# Shaping a nanobody against a putative endonuclease

The target is a putative endonuclease from Hymenobacteraceae, possibly one domain of a larger protein. The nanobody's site spans a strand, a short loop and the helix that follows.

Target sequence: MASHNYFVYITTNPKRTTLYTGVTNDLPRRLKEHFLNSGNPASFAGKYFCYNLIYYERHTHVEHAIVREKEIKKWNRSKKEELINSFNPFWKFLNLEVEDE

Starting nanobody: QVQLQESGGGLVQAGGSLRLSCAASGSISSISNMGWYRQAPGKQRELVAAISPDGVAIYANSVKGRFTISRDNAANTVYLQMNSLKPEDTAVYYCNVEVRRNVLYSSDYWGQGTQVTVSS

Backbone model:
């Protein structure tokens, strides 16, 4: 059974007021893209400066990651906060933990 | 260890309907996503549909509007209602279940497959 890395993740702006949910097969690269696109209104994450990683989970199939991302996107803020709190109760920015060497 | 038992396949005329079921048993305390895949002779296995614990579903474009995935979380069972079947839906259909331990670790379990044959 082949092992693949697909991540469903949540980022936020520096003040932790706006949440972005995404899916990627290369989390470090995607986070760099979010940072470099900060302030670009062409995307939600760019428009609202959501480049700080506060939650991630790994899936081995892209379809499972896509379904999970869609589920989380339908949640209200309170439910997203429950998920984040269960993993990252202090809402630390986790970008350095997932950085590629 | 998770065991999957699929049922509901068979032979049906084009335009007909079938309902597949897949029940999970064993060490099932953290079942996450469930889904159906299919593999026709000479082709790669492909997604048919997947569904989250909260009931959010995705579908392959070729089955949208004709197939419906659903799940019963109390019974740890996933279903695929297949309507308006076409000969090109002929394949072995596989149940898949994701079991999650934490944010980094999940395991996938596969059924042995059930044959669906659609005659023209």
């Amino acid at each position: 059974m082949a092992s693949h890395n697909y991540f469903v993740y949540i980022t936020t702006n520096p003040k932790r007021t706006t949440l972005y949910t995404g899916v990627t097969n290369d989390l470090p690269r995607r986070l760099k893209e979010h940072f470099l696109n900060s302030g670009n209104p062409a995307s939600f994450a760019g428009k609202y400066f959501c480049y700080n990683l506060i939650y991630y989970e790994r899936h081995t199939h892209v379809e499972h990651a896509i379904v999970r991302e869609k589920e989380i996107k339908k949640w209200n803020r309170s439910k997203k906060e429950e998920l984040i709190n269960s993993f990252n109760p202090f809402w630390k920015f986790l970008n350095l933990e997932v950085e590629d060497e | 260890q998770v065991q999957l038992q699929e049922s509901g396949g068979g032979l049906v005329q084009a335009g007909g309907s079938l309902r597949l079921s897949c029940a999970a048993s064993g060490s099932i305390s953290s079942i996450s996503n469930m889904g159906w895949y299919r593999q026709a002779p000479g082709k790669q296995r492909e997604l048919v549909a997947a569904i989250s614990p909260d009931g959010v579903a995705i579908y392959a474009n070729s089955v949208k509007g004709r197939f419906t995935i659903s799940r019963d979380n109390a019974a740890n069972t996933v279903y695929l209602q297949m309507n308006s079947l076409k000969p090109e839906d002929t394949a072995v259909y596989y149940c898949n279940v994701e079991v999650r331990r934490n944010v980094l670790y999940s395991s996938d379990y596969w059924g042995q497959g059930t044959q669906v044959t659609v005659s023209s």

Numbering runs sequentially along each chain, without an antibody numbering scheme. The binder's CDR3 lies along the target's strand (Y55 to H59) and loop (T60 and H61), while CDR1, CDR2 and the framework meet the helix from E63 to K74. All structures here are computed rather than measured, so read every effect on binding as a prediction.

Each variant is built from, and compared with, the parent sequence, meaning the best design so far. Substitutions are always in the binder.

## 1. Position 56

Problem: V56 in CDR2 rests against the target's K70 and E71. What does V to T at position 56 do?

Solution: Predicted affinity increases, and this variant becomes the parent sequence. T56 keeps both contacts, reaches target V67 and hydrogen bonds to target K74, although binder D54 loses its salt bridge to target K79. Threonine is shaped like valine, so its hydroxyl probably adds a bond at little cost to fit.

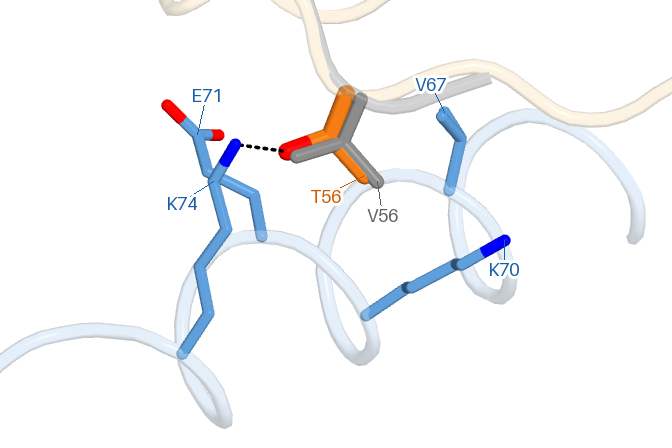
V to T at position 56, with the old side chain gray, the new one orange, and target V67, K70, E71 and K74 blue. Only one of the repeated predictions is pictured each time, with dashes for its possible hydrogen bonds; the text goes by what most predictions agree on, which may be fewer bonds.

## 2. Positions 33 and 96

Problem: N33 in CDR1 touches target H64 and V67, and both it and N96 in CDR3 hydrogen bond to H64. What follows from N to D at position 33 with N to S at position 96?

Solution: The variant ranks far lower, and no reliable bound arrangement emerges. Adding a charge while shortening a hydrogen bonding partner may unsettle the region around target H64.

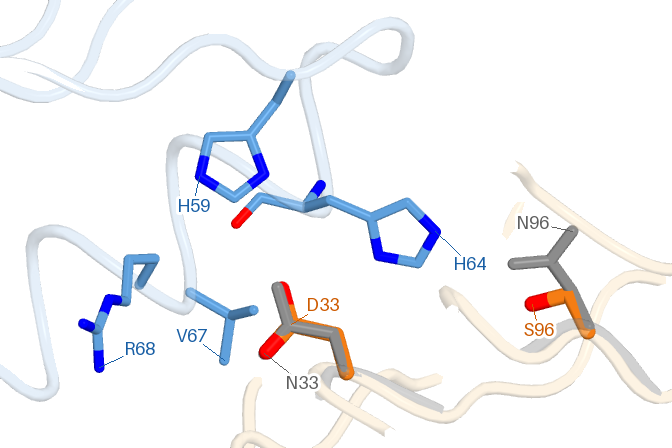
N to D at position 33 and N to S at position 96, overlaid on the parent's pose near target H64 and V67.

## 3. Positions 53 and 54

Problem: In CDR2, P53 grazes target E71, while D54 hydrogen bonds to target W75 but lies near E71's like charge. How does P to M at position 53 with D to F at position 54 fare?

Solution: This is expected to be a much weaker binder, and its placement is uncertain. Any relief of repulsion may be outweighed by losing proline's rigidity or aspartate's polar contacts.

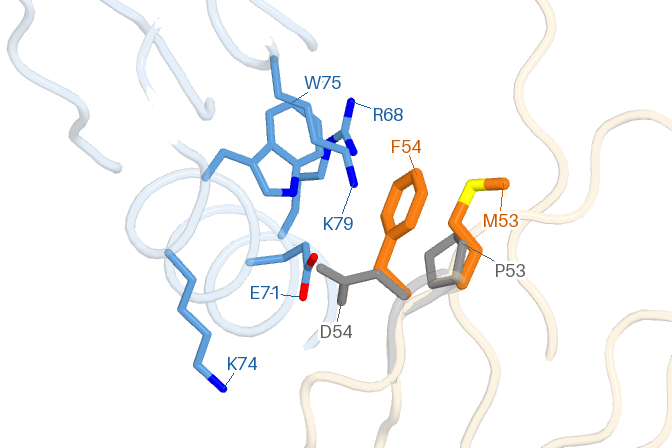
P to M at position 53 and D to F at position 54, beside target E71, K74 and W75.

## 4. Positions 33 and 106

Problem: N33 bonds to the backbone of target H64, and S106 in CDR3 only brushes target R58, H59 and T60. What about N to S at position 33 with S to P at position 106?

Solution: Predicted affinity increases greatly, and both substitutions are carried forward. S33 still touches target H64, P106 settles against target R58, H59 and T60, and binder E98 gains a bond to the T60 backbone. Proline may brace CDR3 and serine may ease crowding, but their contributions cannot be separated here.

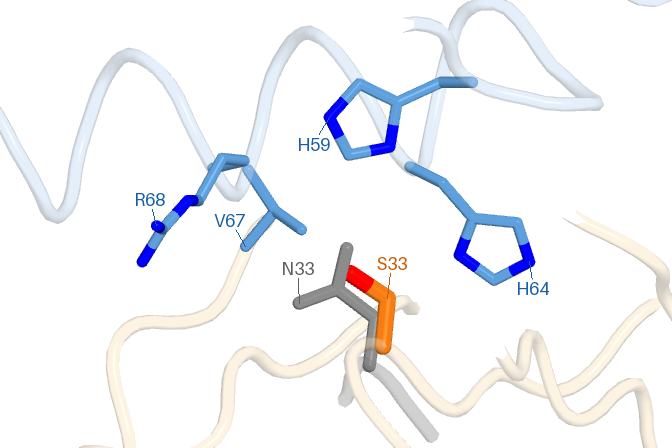
N to S at position 33, with target H59, H64, V67 and R68.

## 5. Position 52

Problem: S52 in CDR2 lies against target V67 and E71. Does S to A at position 52 matter?

Solution: Predicted affinity is essentially unchanged, so the parent sequence stays. A52 touches the same residues, suggesting that the hydroxyl is dispensable.

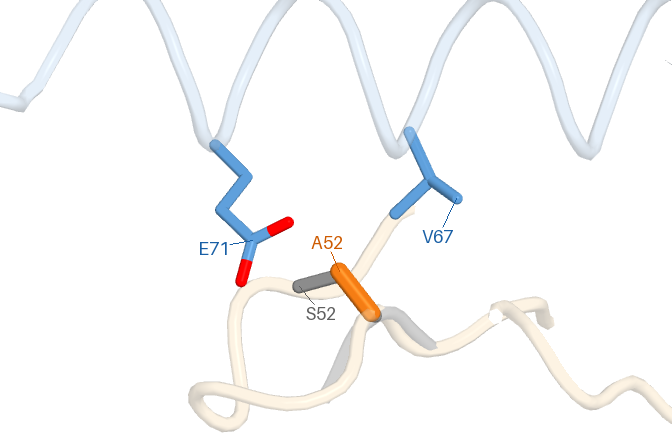
S to A at position 52, next to target V67 and E71.

## 6. Positions 33 and 54

Problem: S33 contacts target H64, and D54 sits against target E71. What comes of S to P at position 33 with D to S at position 54?

Solution: The pair is predicted to destabilize the complex severely. With no dependable structure, contacts cannot explain why, though proline may distort CDR1.

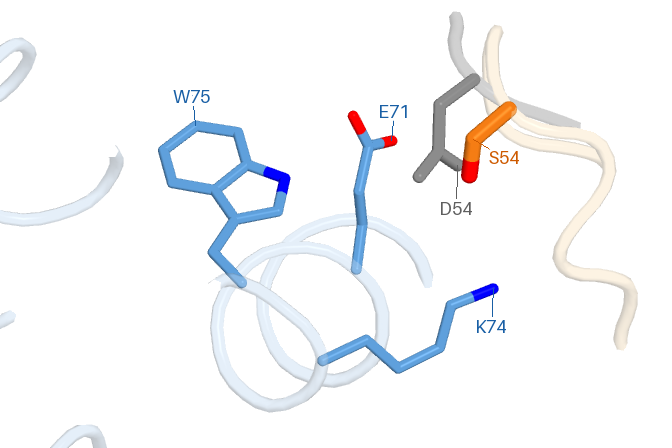
D to S at position 54, near target E71, K74 and W75.

## 7. Positions 35 and 58

Problem: G35 in CDR1 scarcely reaches target H64, while I58 in CDR2 covers target E63, I66 and V67. What happens with G to F at position 35 and I to L at position 58?

Solution: The variant ranks about level with the parent sequence and is not kept. F35 meets target H64 and V67, and L58 trades target E63 for K70. Binder S33 loses its contact with H64, so gains and losses may cancel.

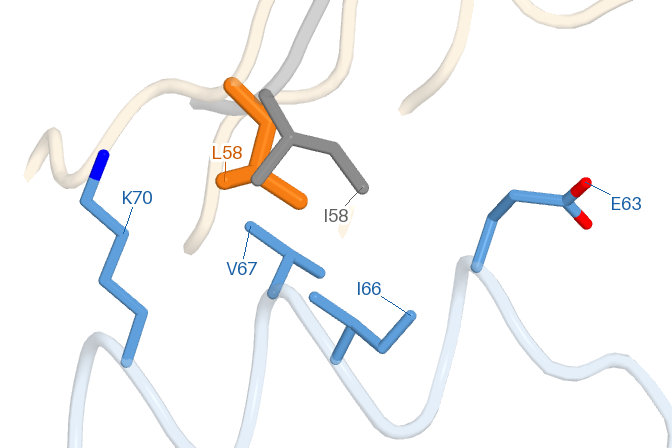
I to L at position 58, among target E63, I66, V67 and K70.

## 8. Positions 52 and 57

Problem: S52 touches target V67 and E71, and the backbone of A57 in CDR2 bonds to target K70. Where does S to P at position 52 with A to R at position 57 rank?

Solution: It ranks far lower, without a convincing bound model. Proline could bend CDR2, or arginine could be repelled by target K70.

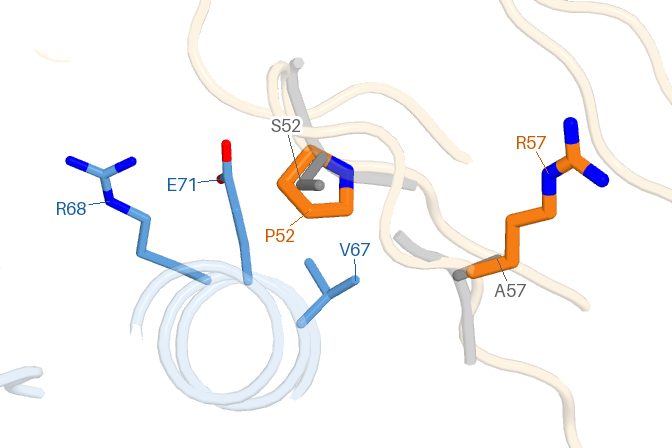
S to P at position 52 and A to R at position 57, overlaid on the parent's pose with target V67, R68 and E71.

## 9. Positions 56 and 106

Problem: T56 hydrogen bonds to target K74, and P106 lies against target R58, H59 and T60. What is the effect of T to D at position 56 with P to A at position 106?

Solution: Predicted affinity holds roughly steady, and the parent sequence stands. D56 forms a salt bridge with target K74, while A106 gives up proline's packing but bonds through its backbone to target R58. Both may be tolerated, or one may offset the other.

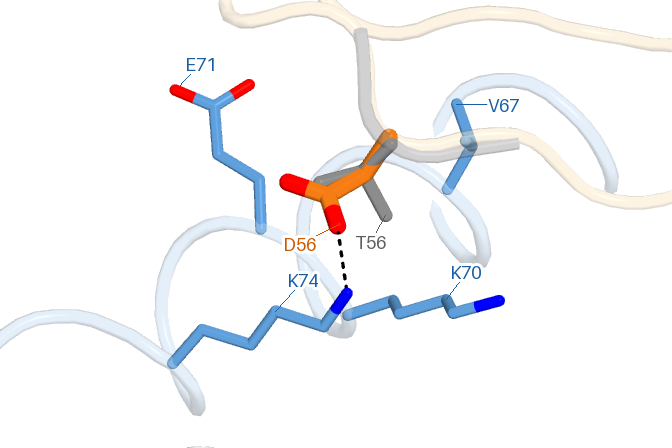
T to D at position 56, with target V67, K70, E71 and K74.

## 10. Positions 57 and 58

Problem: A57 bonds to target K70, and I58 contacts target E63, I66 and V67. How about A to Y at position 57 with I to V at position 58?

Solution: Predicted affinity decreases sharply. Y57 loses the backbone bond and makes little contact, V58 no longer reaches target E63 or I66, and binder Y37 loses packing against E63. The fit along the helix probably loosens.

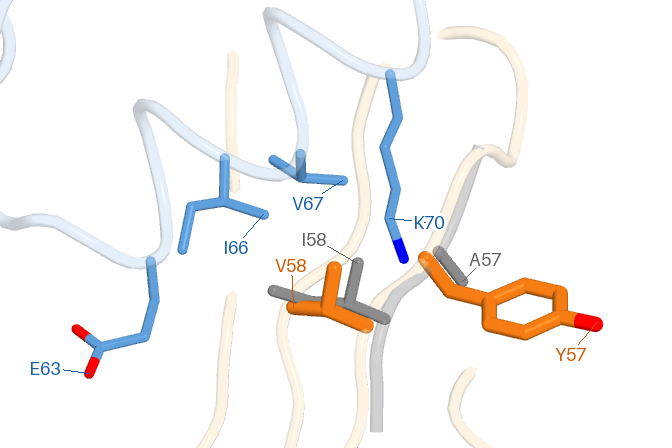
A to Y at position 57 and I to V at position 58, facing target E63, I66, V67 and K70.

## 11. Positions 51 and 96

Problem: I51 in CDR2 skims target V67, and N96 bonds to target H64. What results from I to Y at position 51 with N to T at position 96?

Solution: A much weaker binder is expected, with no well-defined placement. Tyrosine may crowd the nanobody's own fold, or threonine may fall short of target H64.

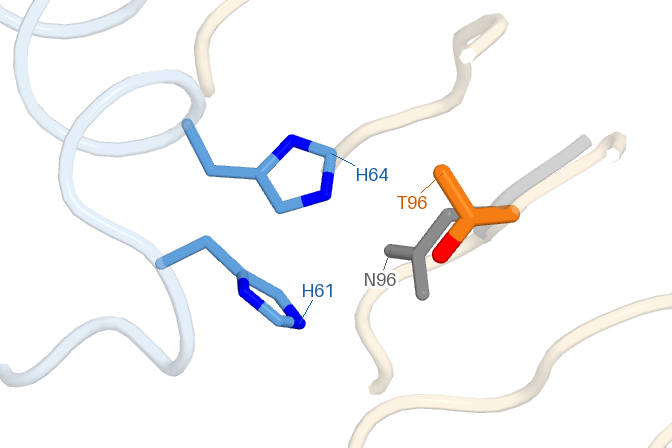
N to T at position 96, overlaid on the parent's pose beside target H61 and H64.

## 12. Positions 54 and 57

Problem: D54 lies near the negative charge of target E71, and A57 bonds to target K70. What do D to F at position 54 and A to E at position 57 do together?

Solution: They are expected to reduce affinity greatly. F54 still touches target E71 and E57 keeps the backbone bond, but binder S52 loses its packing and T56 its bond to target K74. The cost seems to fall on neighboring CDR2 residues.

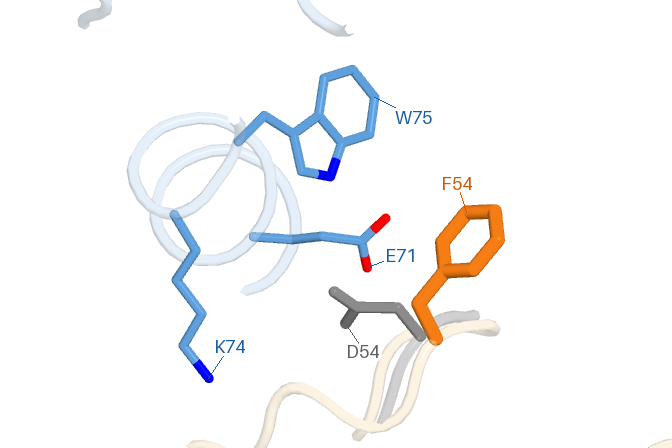
D to F at position 54, with target E71, K74 and W75.

## 13. Positions 100 and 103

Problem: In CDR3, R100 hydrogen bonds to target R58 and H59. V103 pairs with the R58 backbone and nestles against target Y55, E57 and F87. How does R to H at position 100 with V to D at position 103 compare?

Solution: It ranks far lower and cannot be placed reliably. A plausible cause is putting aspartate beside the target's aromatic rings and acidic E57, though histidine may contribute.

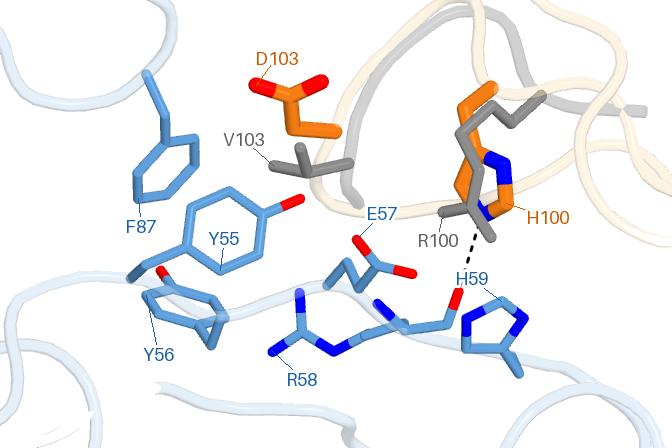
R to H at position 100 and V to D at position 103, along target Y55 to H59 and F87.

## 14. Position 96

Problem: N96 hydrogen bonds to target H64. What does lengthening it, with N to Q at position 96, do?

Solution: Predicted affinity decreases. Q96 keeps the bond and adds packing against H64, but binder E98 loses its bonds to target T60, and binder Y37 its packing against target E63. The extra length probably nudges nearby contacts apart.

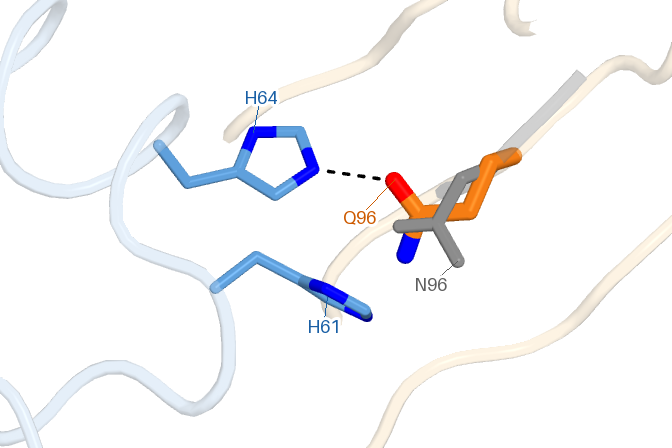
N to Q at position 96, beside target H61 and H64.

## 15. Positions 56 and 96

Problem: T56 bonds to target K74, and N96 to target H64. What follows from T to V at position 56 with N to S at position 96?

Solution: The pair is predicted to destabilize the complex. V56 stays against the helix but cannot bond to target K74, and S96 hardly reaches target H64. Losing these bonds is the likely cost, consistent with the first variant.

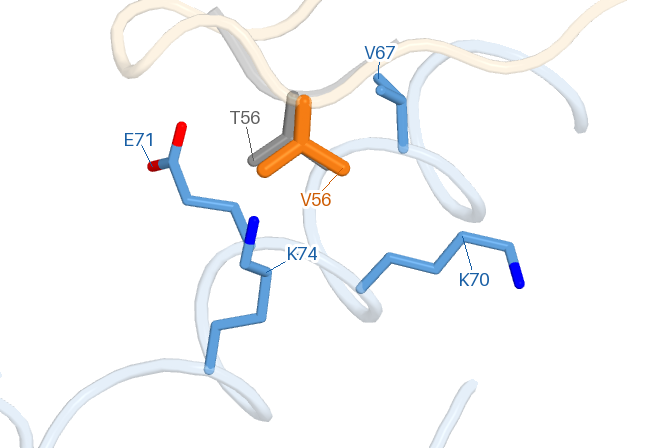
T to V at position 56, near target V67, K70, E71 and K74.

## 16. Positions 52 and 98

Problem: S52 meets target V67 and E71, while E98 in CDR3 hydrogen bonds to target H59 and T60. What about S to K at position 52 with E to L at position 98?

Solution: Predicted affinity decreases steeply, leaving no trustworthy picture of the complex. Leucine cannot make glutamate's side-chain bonds, and lysine may be too long for its space.

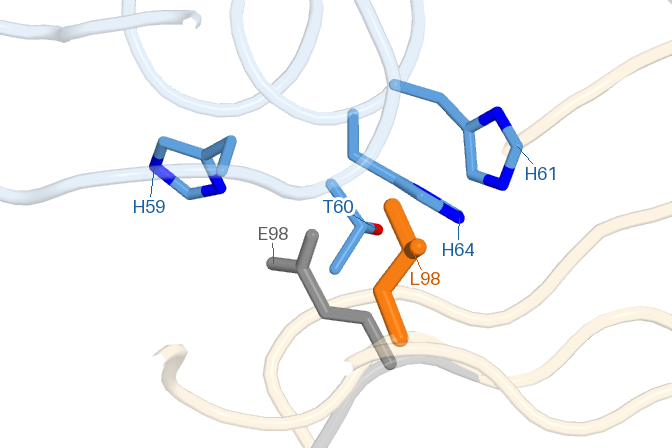
E to L at position 98, overlaid on the parent's pose with target H59, T60, H61 and H64.

## 17. Positions 33 and 51

Problem: S33 rests on target H64, and I51 just reaches target V67. How does S to A at position 33 with I to L at position 51 fare?

Solution: This variant is expected to be a weaker binder. A33 and L51 make much the same contacts as before, so the contacts leave the result unexplained.

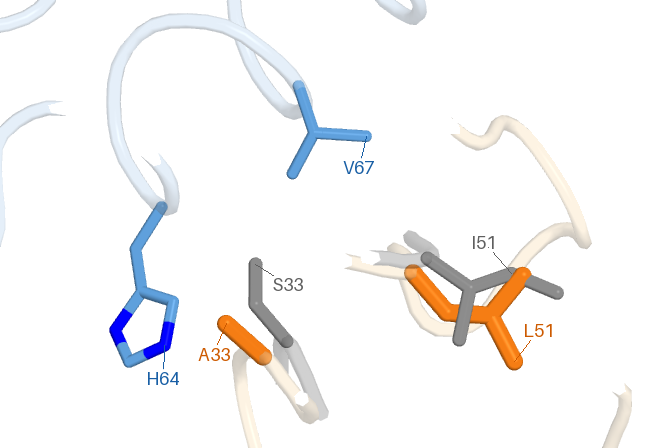
S to A at position 33 and I to L at position 51, with target H64 and V67.

## 18. Positions 53 and 100

Problem: P53 lightly touches target E71, and R100 bonds to target H59 and the R58 backbone. What happens with P to H at position 53 and R to Q at position 100?

Solution: The pair is expected to enhance affinity, and both substitutions are kept. H53 makes no lasting target contact, Q100 retains only the bond to the R58 backbone, and binder S52 gains a bond to target E71. CDR2 may settle more comfortably, but CDR3 loses some strand contacts, so the reason is unclear.

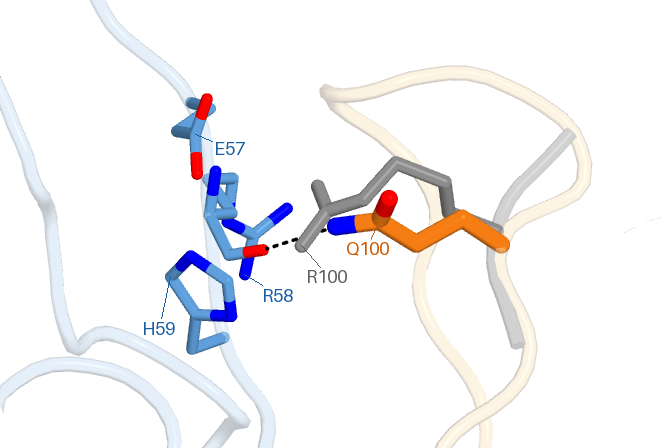
R to Q at position 100, beside target E57, R58 and H59.

## What this target wants from a binder

The best design overall is variant 18: QVQLQESGGGLVQAGGSLRLSCAASGSISSISSMGWYRQAPGKQRELVAAISHDGTAIYANSVKGRFTISRDNAANTVYLQMNSLKPEDTAVYYCNVEVQRNVLYPSDYWGQGTQVTVSS

It carries S33, H53, T56, Q100 and P106 and ranks far higher than the start, with moderate confidence in its modeled interface.

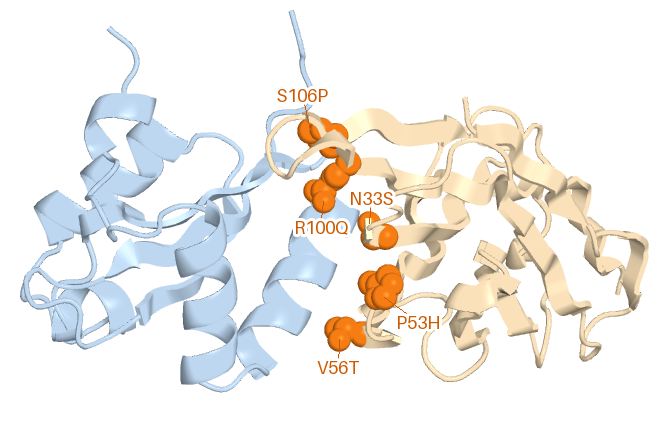
The whole final complex, with the target pale blue, the binder pale orange and side chains that differ from the start as orange spheres.

Along the target's helix, the predictions favor a compact polar residue at binder position 56 that can bond to target K74. Threonine there is the only improvement shown by a single substitution. Position 52 accepts a small serine or alanine, and position 58 suits isoleucine or perhaps leucine against target I66 and V67. Framework Y37 and L47 meet target E63, while binder S33 and N96 engage target H64, with asparagine favored over the longer glutamine.

Along the strand and loop, the favored design hydrogen bonds through binder E98, Q100 and D108. It places nonpolar V103 and L104 against the target's aromatic residues, and P106 against target R58 to T60.

The predictions argue for avoiding proline at binder positions 33 and 52, bulky residues at 51, 52, 54 and 57, a nonpolar residue at 98 and a negative charge at 103. Each of these cautions comes from paired substitutions, so the blame for any one remains an inference.